Interviewer: The target is small ribosomal subunit protein uS8 from a Candidatus Moranbacteria bacterium: MIFDQVADMLSQIRNAQMARSREVVLPASKLKMAVAKVLLESGYLEKVALLKNQEKTSLKITIKYLADGRPKIKGIKKISHPGQRIYVGKDKIAQVKNGFGISIISTSKGVMTGKAAKEAGVGGELICQVW

The starting binder is a nanobody, numbered sequentially along its chain: EVQLVESGGGLVQPGGSLRLSCAASGFTLRYFFLSWVRQAPGKGLEWVSYIFSDGIFINYADSVKGRFTISRDNSKNTLYLQMNSLRAEDTASYYCARDTYYGDTYDVWGQGTLVTVSS

A model of the two together, with the target as the first chain:
Amino acid sequence: MIFDQVADMLSQIRNAQMARSREVVLPASKLKMAVAKVLLESGYLEKVALLKNQEKTSLKITIKYLADGRPKIKGIKKISHPGQRIYVGKDKIAQVKNGFGISIISTSKGVMTGKAAKEAGVGGELICQVW
Amino acid sequence: EVQLVESGGGLVQPGGSLRLSCAASGFTLRYFFLSWVRQAPGKGLEWVSYIFSDGIFINYADSVKGRFTISRDNSKNTLYLQMNSLRAEDTASYYCARDTYYGDTYDVWGQGTLVTVSS
């Protein structure tokens, strides 16, 4: 079975939000770190950091909650997965929730939002949508 | 064209210091992990350090932690490795590499710069 590390991270975030947890700690990887950075810069996470414990490196993600207690992330949809990768061209990058969400795309110029990919003139693998 | 070019290597005594530079061209540093990787004579490749984006993520191999510092200068599109308290086992060719996000997989390499730590 093919493990999808980004799907695992997104599921842990969703589960933490349902449990009203402050943070998620999971094994670090460069792809997870890049996706987490996009979420942070887009205002969906409060903080991301690396933790080193007994020579293991973990990624700590601090969940963002609004003043009324609701999580900032309202929904997550994983698009591409190991059994079926989904690629989009620069001209086919759709808005998420009428512009109130983001898509995250892995491109030849890096992992970025769909908006940034369109501005950079590249397409790529559509990883997920978040709103 | 995407390129990485290292400089700053040389001969240094144990306990000494060197600063390596890696000039990047053809891409911006923001979206990529950049790594220092070294190869001692007759040995395999050993990862040394990486830096991501604006420095939000930095990591070091245990063998160099506390002695080496990775940094970058966005105005010069240049990566640095400050190496202090050098030891004989730090003797190696040092390479700057652009990371692909998938383990220890690199898609752009520099030519390397030799560091020799010897009395």

Where do they meet?

Designer: On a target surface comprising a helical stretch from Lys30 to Glu41, strand residues including Val48, Leu50 and Leu59, and a loop around Gly110. Every structure and effect on binding here comes from computation, not experiment.

Interviewer: Take p.Tyr31Leu with p.Phe57Tyr. The binder's Tyr31, in CDR1, rests on target Gly110 and Met112, while Phe57, in CDR2, lies against Met33, Val48, Ala49, Leu50 and Leu59.

Designer: The pair is computed to be strongly unfavorable, with no reliable binding pose. A hydroxyl may suit that greasy patch poorly, but losing the ring at 31 could matter too.

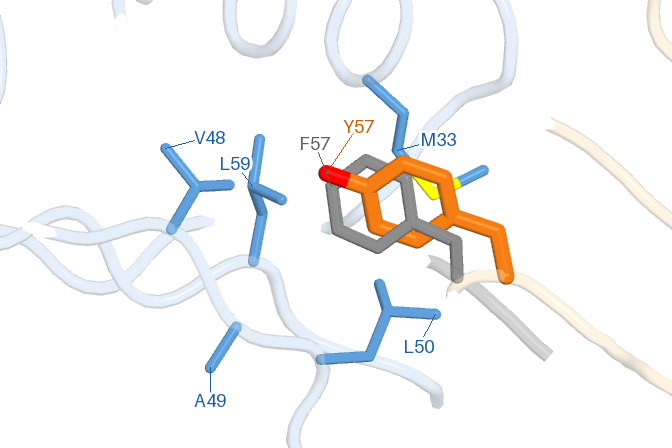
Position 57 in p.Phe57Tyr beside target Met33, Val48 and Leu50, with the old side chain gray, the new one orange and target residues blue. Each close-up shows one of several predicted models, with close polar atoms joined by dashes; only those that persist from model to model count as bonds in the text.

Interviewer: What about p.Ser53Asp with p.Ile56Leu? In CDR2, Ser53 hydrogen-bonds to target Lys37, and Ile56 touches Lys37 and Val48.

Designer: This variant is computed to be favorable and becomes the best design so far. Leu56 keeps both contacts, while Asp53 only grazes Lys37. A negative charge near that lysine may help, as may leucine's shape, but their effects aren't separated.

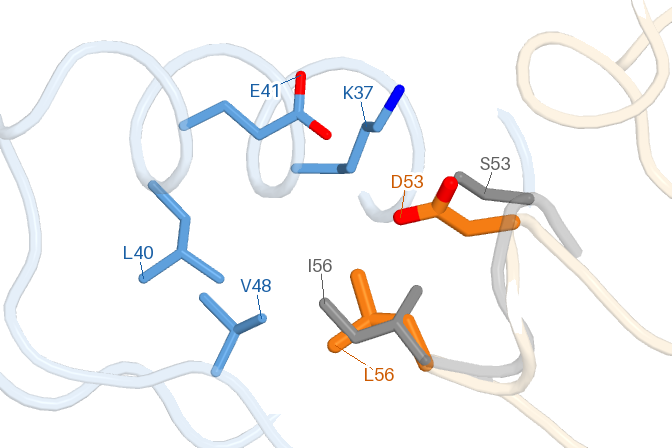
Mutations p.Ile56Leu and p.Ser53Asp with target Lys37, Leu40, Glu41 and Val48.

Interviewer: Next, p.Leu56Gly and p.Tyr102Ala. Leu56 has those contacts, and CDR3's Tyr102 touches target Leu31 and hydrogen-bonds to target Ser106.

Designer: Together they are computed to be highly unfavorable, and no dependable pose emerges. Both remove nonpolar surface, so either could be responsible.

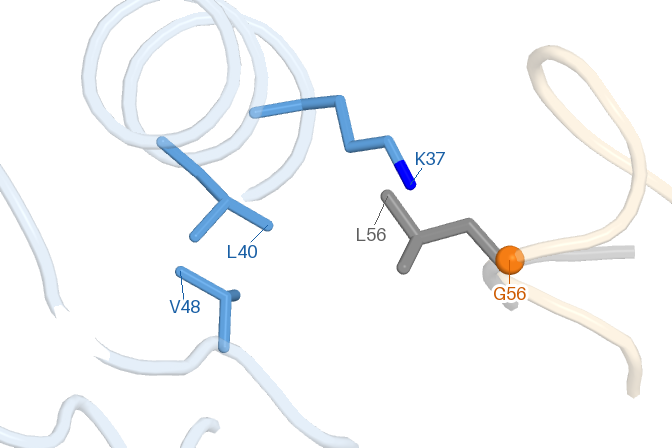
Mutation p.Leu56Gly with target Lys37, Leu40 and Val48.

Interviewer: And p.Phe57Ile alone, replacing the ring on the target's patch around Met33 and Leu50?

Designer: It is computed to be sharply unfavorable, leaving the pose uncertain. Hydrophobicity alone seems insufficient: a smaller, branched side chain probably can't cover what the flat ring does.

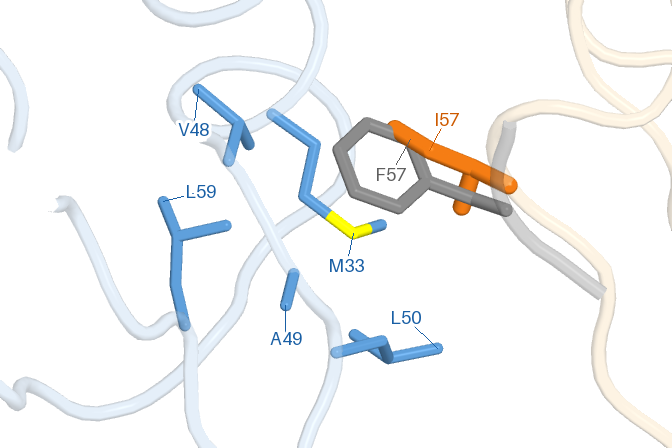
Mutation p.Phe57Ile with target Met33, Val48, Ala49, Leu50 and Leu59.

Interviewer: Consider p.Asn59Ile with p.Tyr101Phe. The binder's Asn59 hydrogen-bonds to target Thr57, and Tyr101, in CDR3, sits among target Lys30, Leu31, Ala34, Gly110 and Val111.

Designer: That combination is computed to be very unfavorable, with no trustworthy pose. Each mutation removes a polar group, and I can't tell which matters, or whether isoleucine simply fits badly.

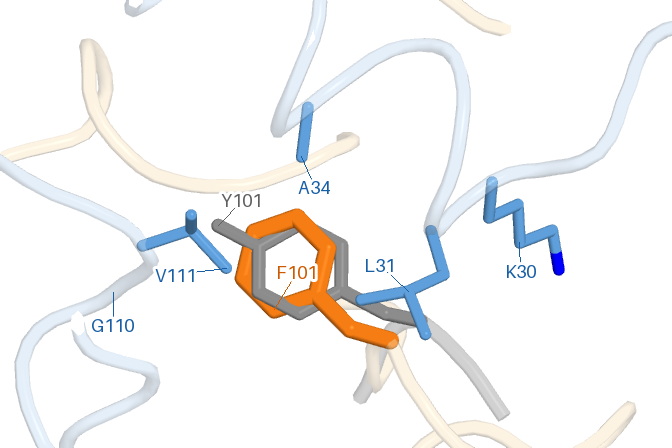
Mutation p.Tyr101Phe with target Lys30, Leu31, Ala34, Gly110 and Val111.

Interviewer: How about p.Phe52Trp with p.Tyr102Leu? The binder's Phe52 leans on target Ala34 and Lys37, and Tyr102 still meets target Leu31 and Ser106.

Designer: The effect is computed to be strongly unfavorable, and the binder has no convincing placement. Tryptophan may crowd the helix, or the loss of tyrosine's ring and hydroxyl may be costly.

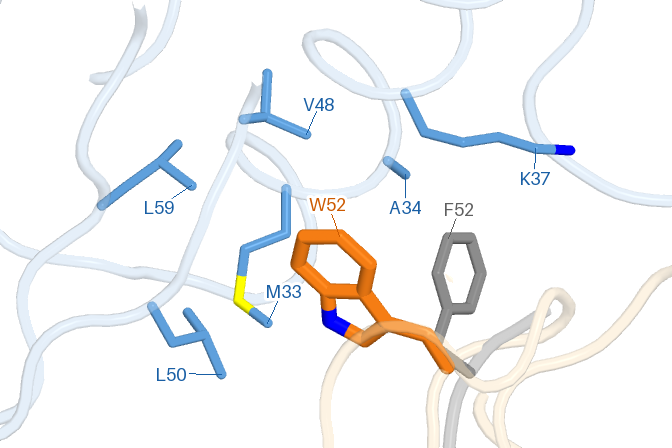
Mutation p.Phe52Trp superposed on the earlier pose, near target Met33, Ala34 and Lys37.

Interviewer: Then p.Phe33Trp with p.Leu56Asn? Phe33, in CDR1, contacts target Lys30 and Met33, and Leu56 contacts Lys37 and Val48.

Designer: These are computed to be heavily unfavorable, again without a reliable pose. Extra bulk against the helix and a polar amide beside valine are both plausible causes.

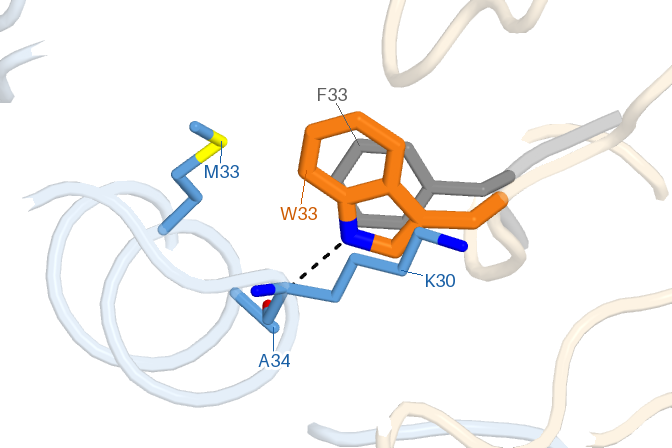
Mutation p.Phe33Trp with target Lys30, Met33 and Ala34.

Interviewer: What of p.Asp54Gly with p.Asn59Leu? In CDR2, Asp54 has no consistent target contact, and Asn59 has its hydrogen bond to Thr57.

Designer: The pair is computed to be favorable, and both carry forward. Gly54 also stays clear of the target, while Leu59 lies against target Lys52. The binder's Tyr60 gains a backbone hydrogen bond to that lysine, Asp53 settles against Lys37, and Tyr31 gains contact with target Gly110 as Phe32 loses it. Glycine may ease the loop's turn, or leucine may suit lysine's carbon chain.

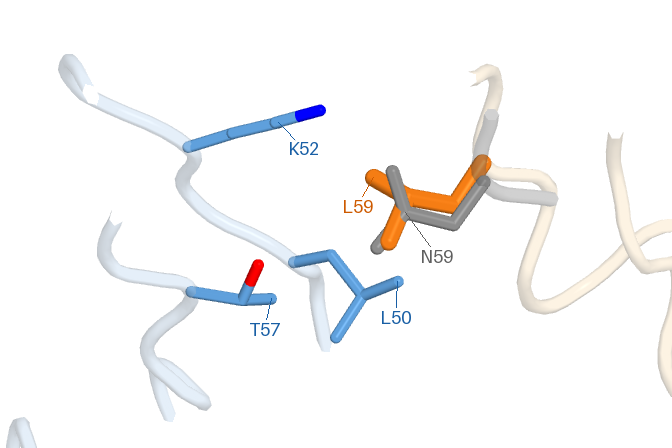
Mutation p.Asn59Leu with target Leu50, Lys52 and Thr57.

Interviewer: Now p.Tyr106Arg, where the binder's CDR3 tyrosine only brushes target Lys30.

Designer: It is computed to be favorable and joins the best design so far. Arg106 puts a positive charge near Lys30, which would ordinarily repel, so the contacts don't explain the gain.

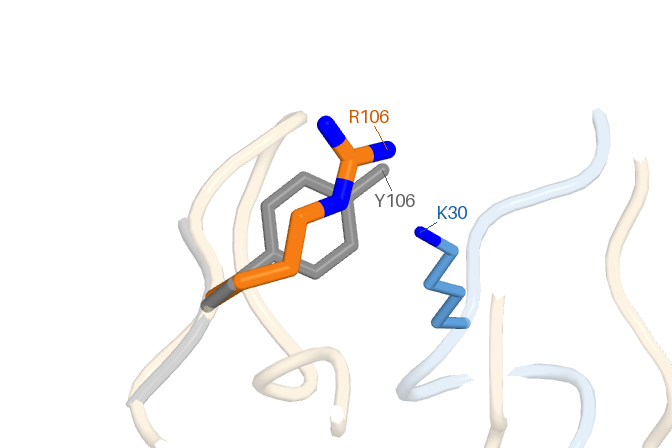
Mutation p.Tyr106Arg with target Lys30.

Interviewer: Suppose we make p.Asp53Ser and p.Arg106Tyr. The binder's Asp53 touches target Lys37 and lies near Glu41, and Arg106 is close to Lys30.

Designer: That double reversion is computed to be strongly unfavorable. Ser53 still touches Lys37, Tyr106 makes no lasting contact, and Tyr101 loses a hydrogen bond to the backbone of target Val111. That bond or the charge beside Lys37 could account for it.

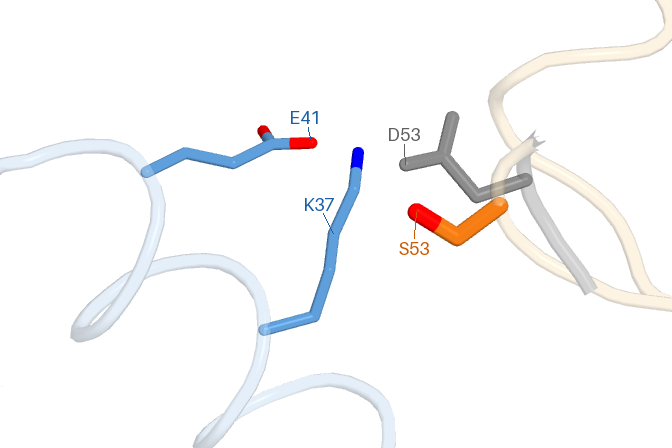
Mutation p.Asp53Ser with target Lys37 and Glu41.

Interviewer: What does p.Tyr101Asn do? The binder's tyrosine fits between the target's helix and loop, with a backbone-to-backbone hydrogen bond to Leu31 and another bond to Val111's backbone.

Designer: By itself it is computed to be highly unfavorable. Asn101 trades all those contacts for a hydrogen bond to the backbone of target Thr107. The binder's Tyr31 picks up Lys109 and Asp53 forms a salt bridge with Lys37, but these apparently can't replace a ring spanning helix and loop.

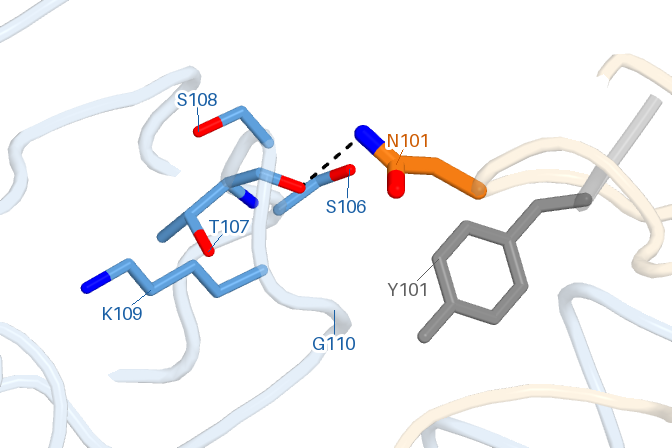
Mutation p.Tyr101Asn, with the old binder superposed on the new pose, beside target Ser106 through Gly110.

Interviewer: And p.Leu56Ala? At this stage the binder's leucine touches target Lys37, Leu40 and Val48.

Designer: This mutation is computed to be unfavorable. Ala56 reaches only Lys37. Although Asp53 gains a salt bridge to that lysine and the binder's Arg30 is no longer near it, the lost packing on Leu40 and Val48 probably counts for more.

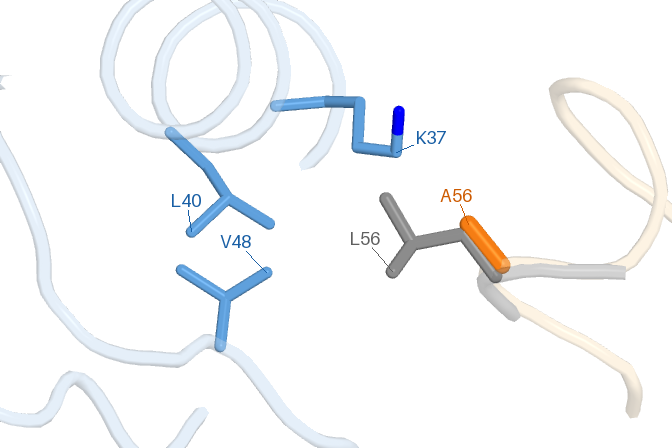
Mutation p.Leu56Ala with target Lys37, Leu40 and Val48.

Interviewer: Take p.Arg30Leu with p.Phe57Leu. Arg30, in CDR1, forms a salt bridge with target Glu41 near Lys37, and Phe57 covers the hydrophobic patch.

Designer: The variant is computed to be severely unfavorable and has no credible pose. It gives up both an ion pair and an aromatic ring. The earlier isoleucine result suggests that losing the ring might suffice.

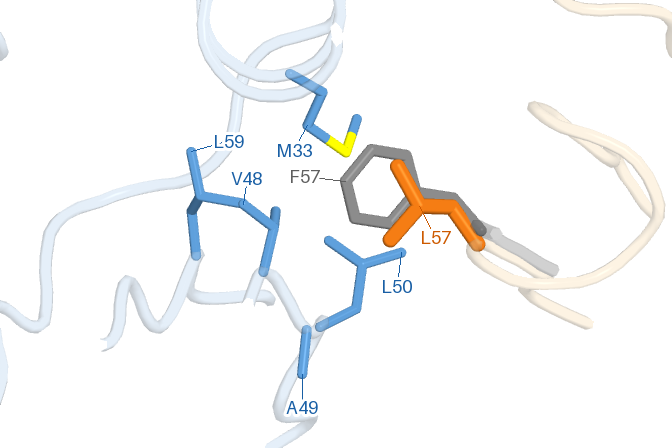
Mutation p.Phe57Leu with target Met33, Val48, Ala49, Leu50 and Leu59.

Interviewer: What about p.Asp53Ser with p.Leu56Ile? Both binder residues touch target Lys37, with Leu56 also reaching Leu40 and Val48.

Designer: Jointly they are computed to be very unfavorable, and the pose is unresolved. The starting design has a pose with these same residues, so their effect seems to depend on the other mutations now present.

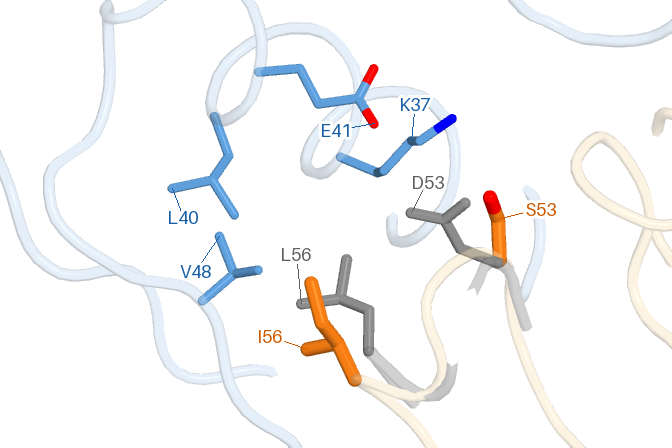
Mutations p.Leu56Ile and p.Asp53Ser superposed on the earlier pose, with target Lys37, Leu40, Glu41 and Val48.

Interviewer: And p.Ile58Leu, at a CDR2 residue that just skims target Leu50?

Designer: That is computed to be about neutral, so Ile58 stays. Leucine makes the same faint contact, and side-chain shape probably matters little at this edge.

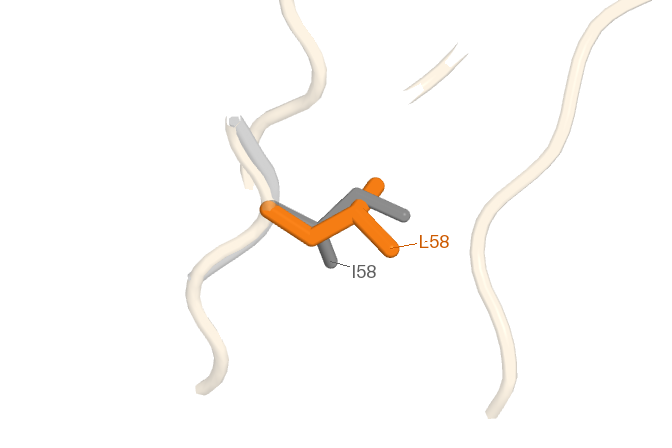
Mutation p.Ile58Leu, with no target residue near enough to draw.

Interviewer: Next, p.Arg30Trp with p.Leu56Lys. The binder's Arg30 pairs with target Glu41, and Leu56 rests on Lys37, Leu40 and Val48.

Designer: Their combined effect is computed to be strongly unfavorable. Trp30 lies against Lys37 with no salt bridge to Glu41, and Lys56 scarcely reaches Leu40. Asp53 gains a salt bridge to Lys37, but Phe57 loses target Leu59. The missing Glu41 pairing and a charge in a greasy spot may both contribute.

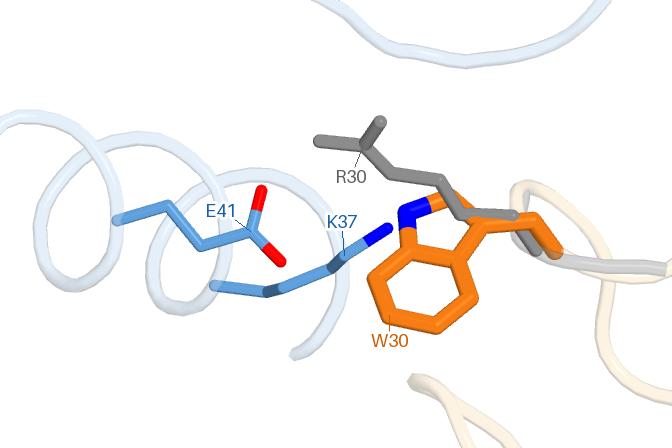
Mutation p.Arg30Trp with target Lys37 and Glu41.

Interviewer: What happens with p.Asp53Ser alone, replacing the binder's aspartate against target Lys37 and near Glu41?

Designer: It is computed to be sharply unfavorable, with no reliable pose. It could therefore explain the losses in both paired variants containing it. In this background, a negative charge beside Lys37 seems valuable despite nearby Glu41.

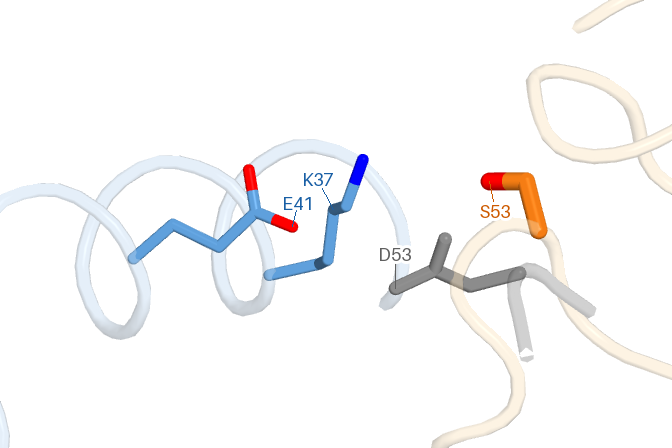
Mutation p.Asp53Ser superposed on the earlier pose, with target Lys37 and Glu41.

Interviewer: And p.Phe33Leu, where the binder's ring presses on target Lys30 and Met33?

Designer: This is computed to be highly unfavorable, and no firm pose results. Leucine probably offers too little flat surface for those two long side chains.

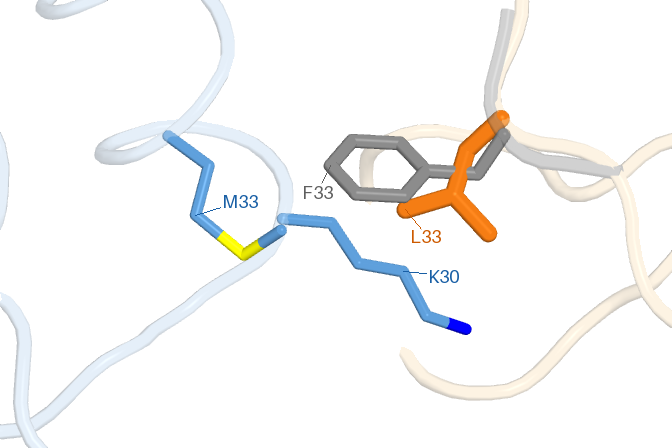
Mutation p.Phe33Leu with target Lys30 and Met33.

Interviewer: Which design comes out best overall?

Designer: The one carrying p.Ser53Asp, p.Asp54Gly, p.Ile56Leu, p.Asn59Leu and p.Tyr106Arg. Its modelled interface is confident, and its predicted binding is far better than the starting design's.

Its sequence is: EVQLVESGGGLVQPGGSLRLSCAASGFTLRYFFLSWVRQAPGKGLEWVSYIFDGGLFILYADSVKGRFTISRDNSKNTLYLQMNSLRAEDTASYYCARDTYYGDTRDVWGQGTLVTVSS

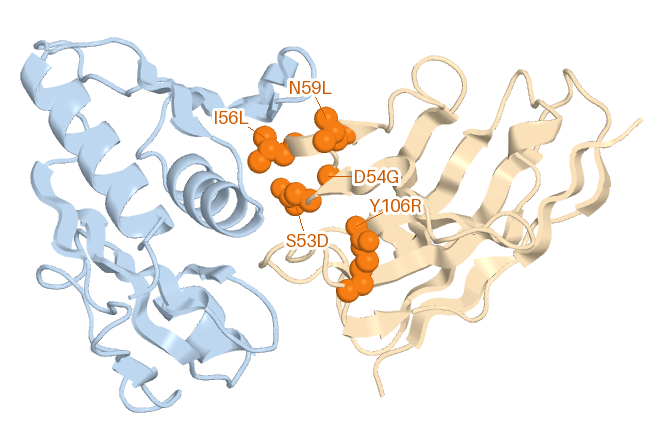
The whole final complex, with the target pale blue, the binder pale orange and side chains that differ from the start as orange spheres.

Interviewer: So what does this target want from a binder?

Designer: The predictions favor an aromatic core: Phe33 against target Lys30 and Met33, Phe57 on the hydrophobic patch around Val48 and Leu50, and Tyr101 between the helix and Val111. Leucine suits position 56, where it reaches target Leu40 and Val48. The binder's Tyr31, Phe52 and Tyr102 also make contact, though they change only in paired variants.

Around that core, the model has salt bridges from binder Arg30, Asp62 and Asp99 to target Glu41, Lys52 and Lys30, respectively, and it favors Asp53 beside Lys37. It also prefers Arg106, for unclear reasons, and Gly54 with Leu59 as a pair, while position 58 accepts leucine or isoleucine.

The predictions argue against smaller side chains at binder positions 33, 56, 57 and 101, and against returning to serine at 53 in this design. A new hydrogen bond or salt bridge doesn't appear to make up for lost core packing.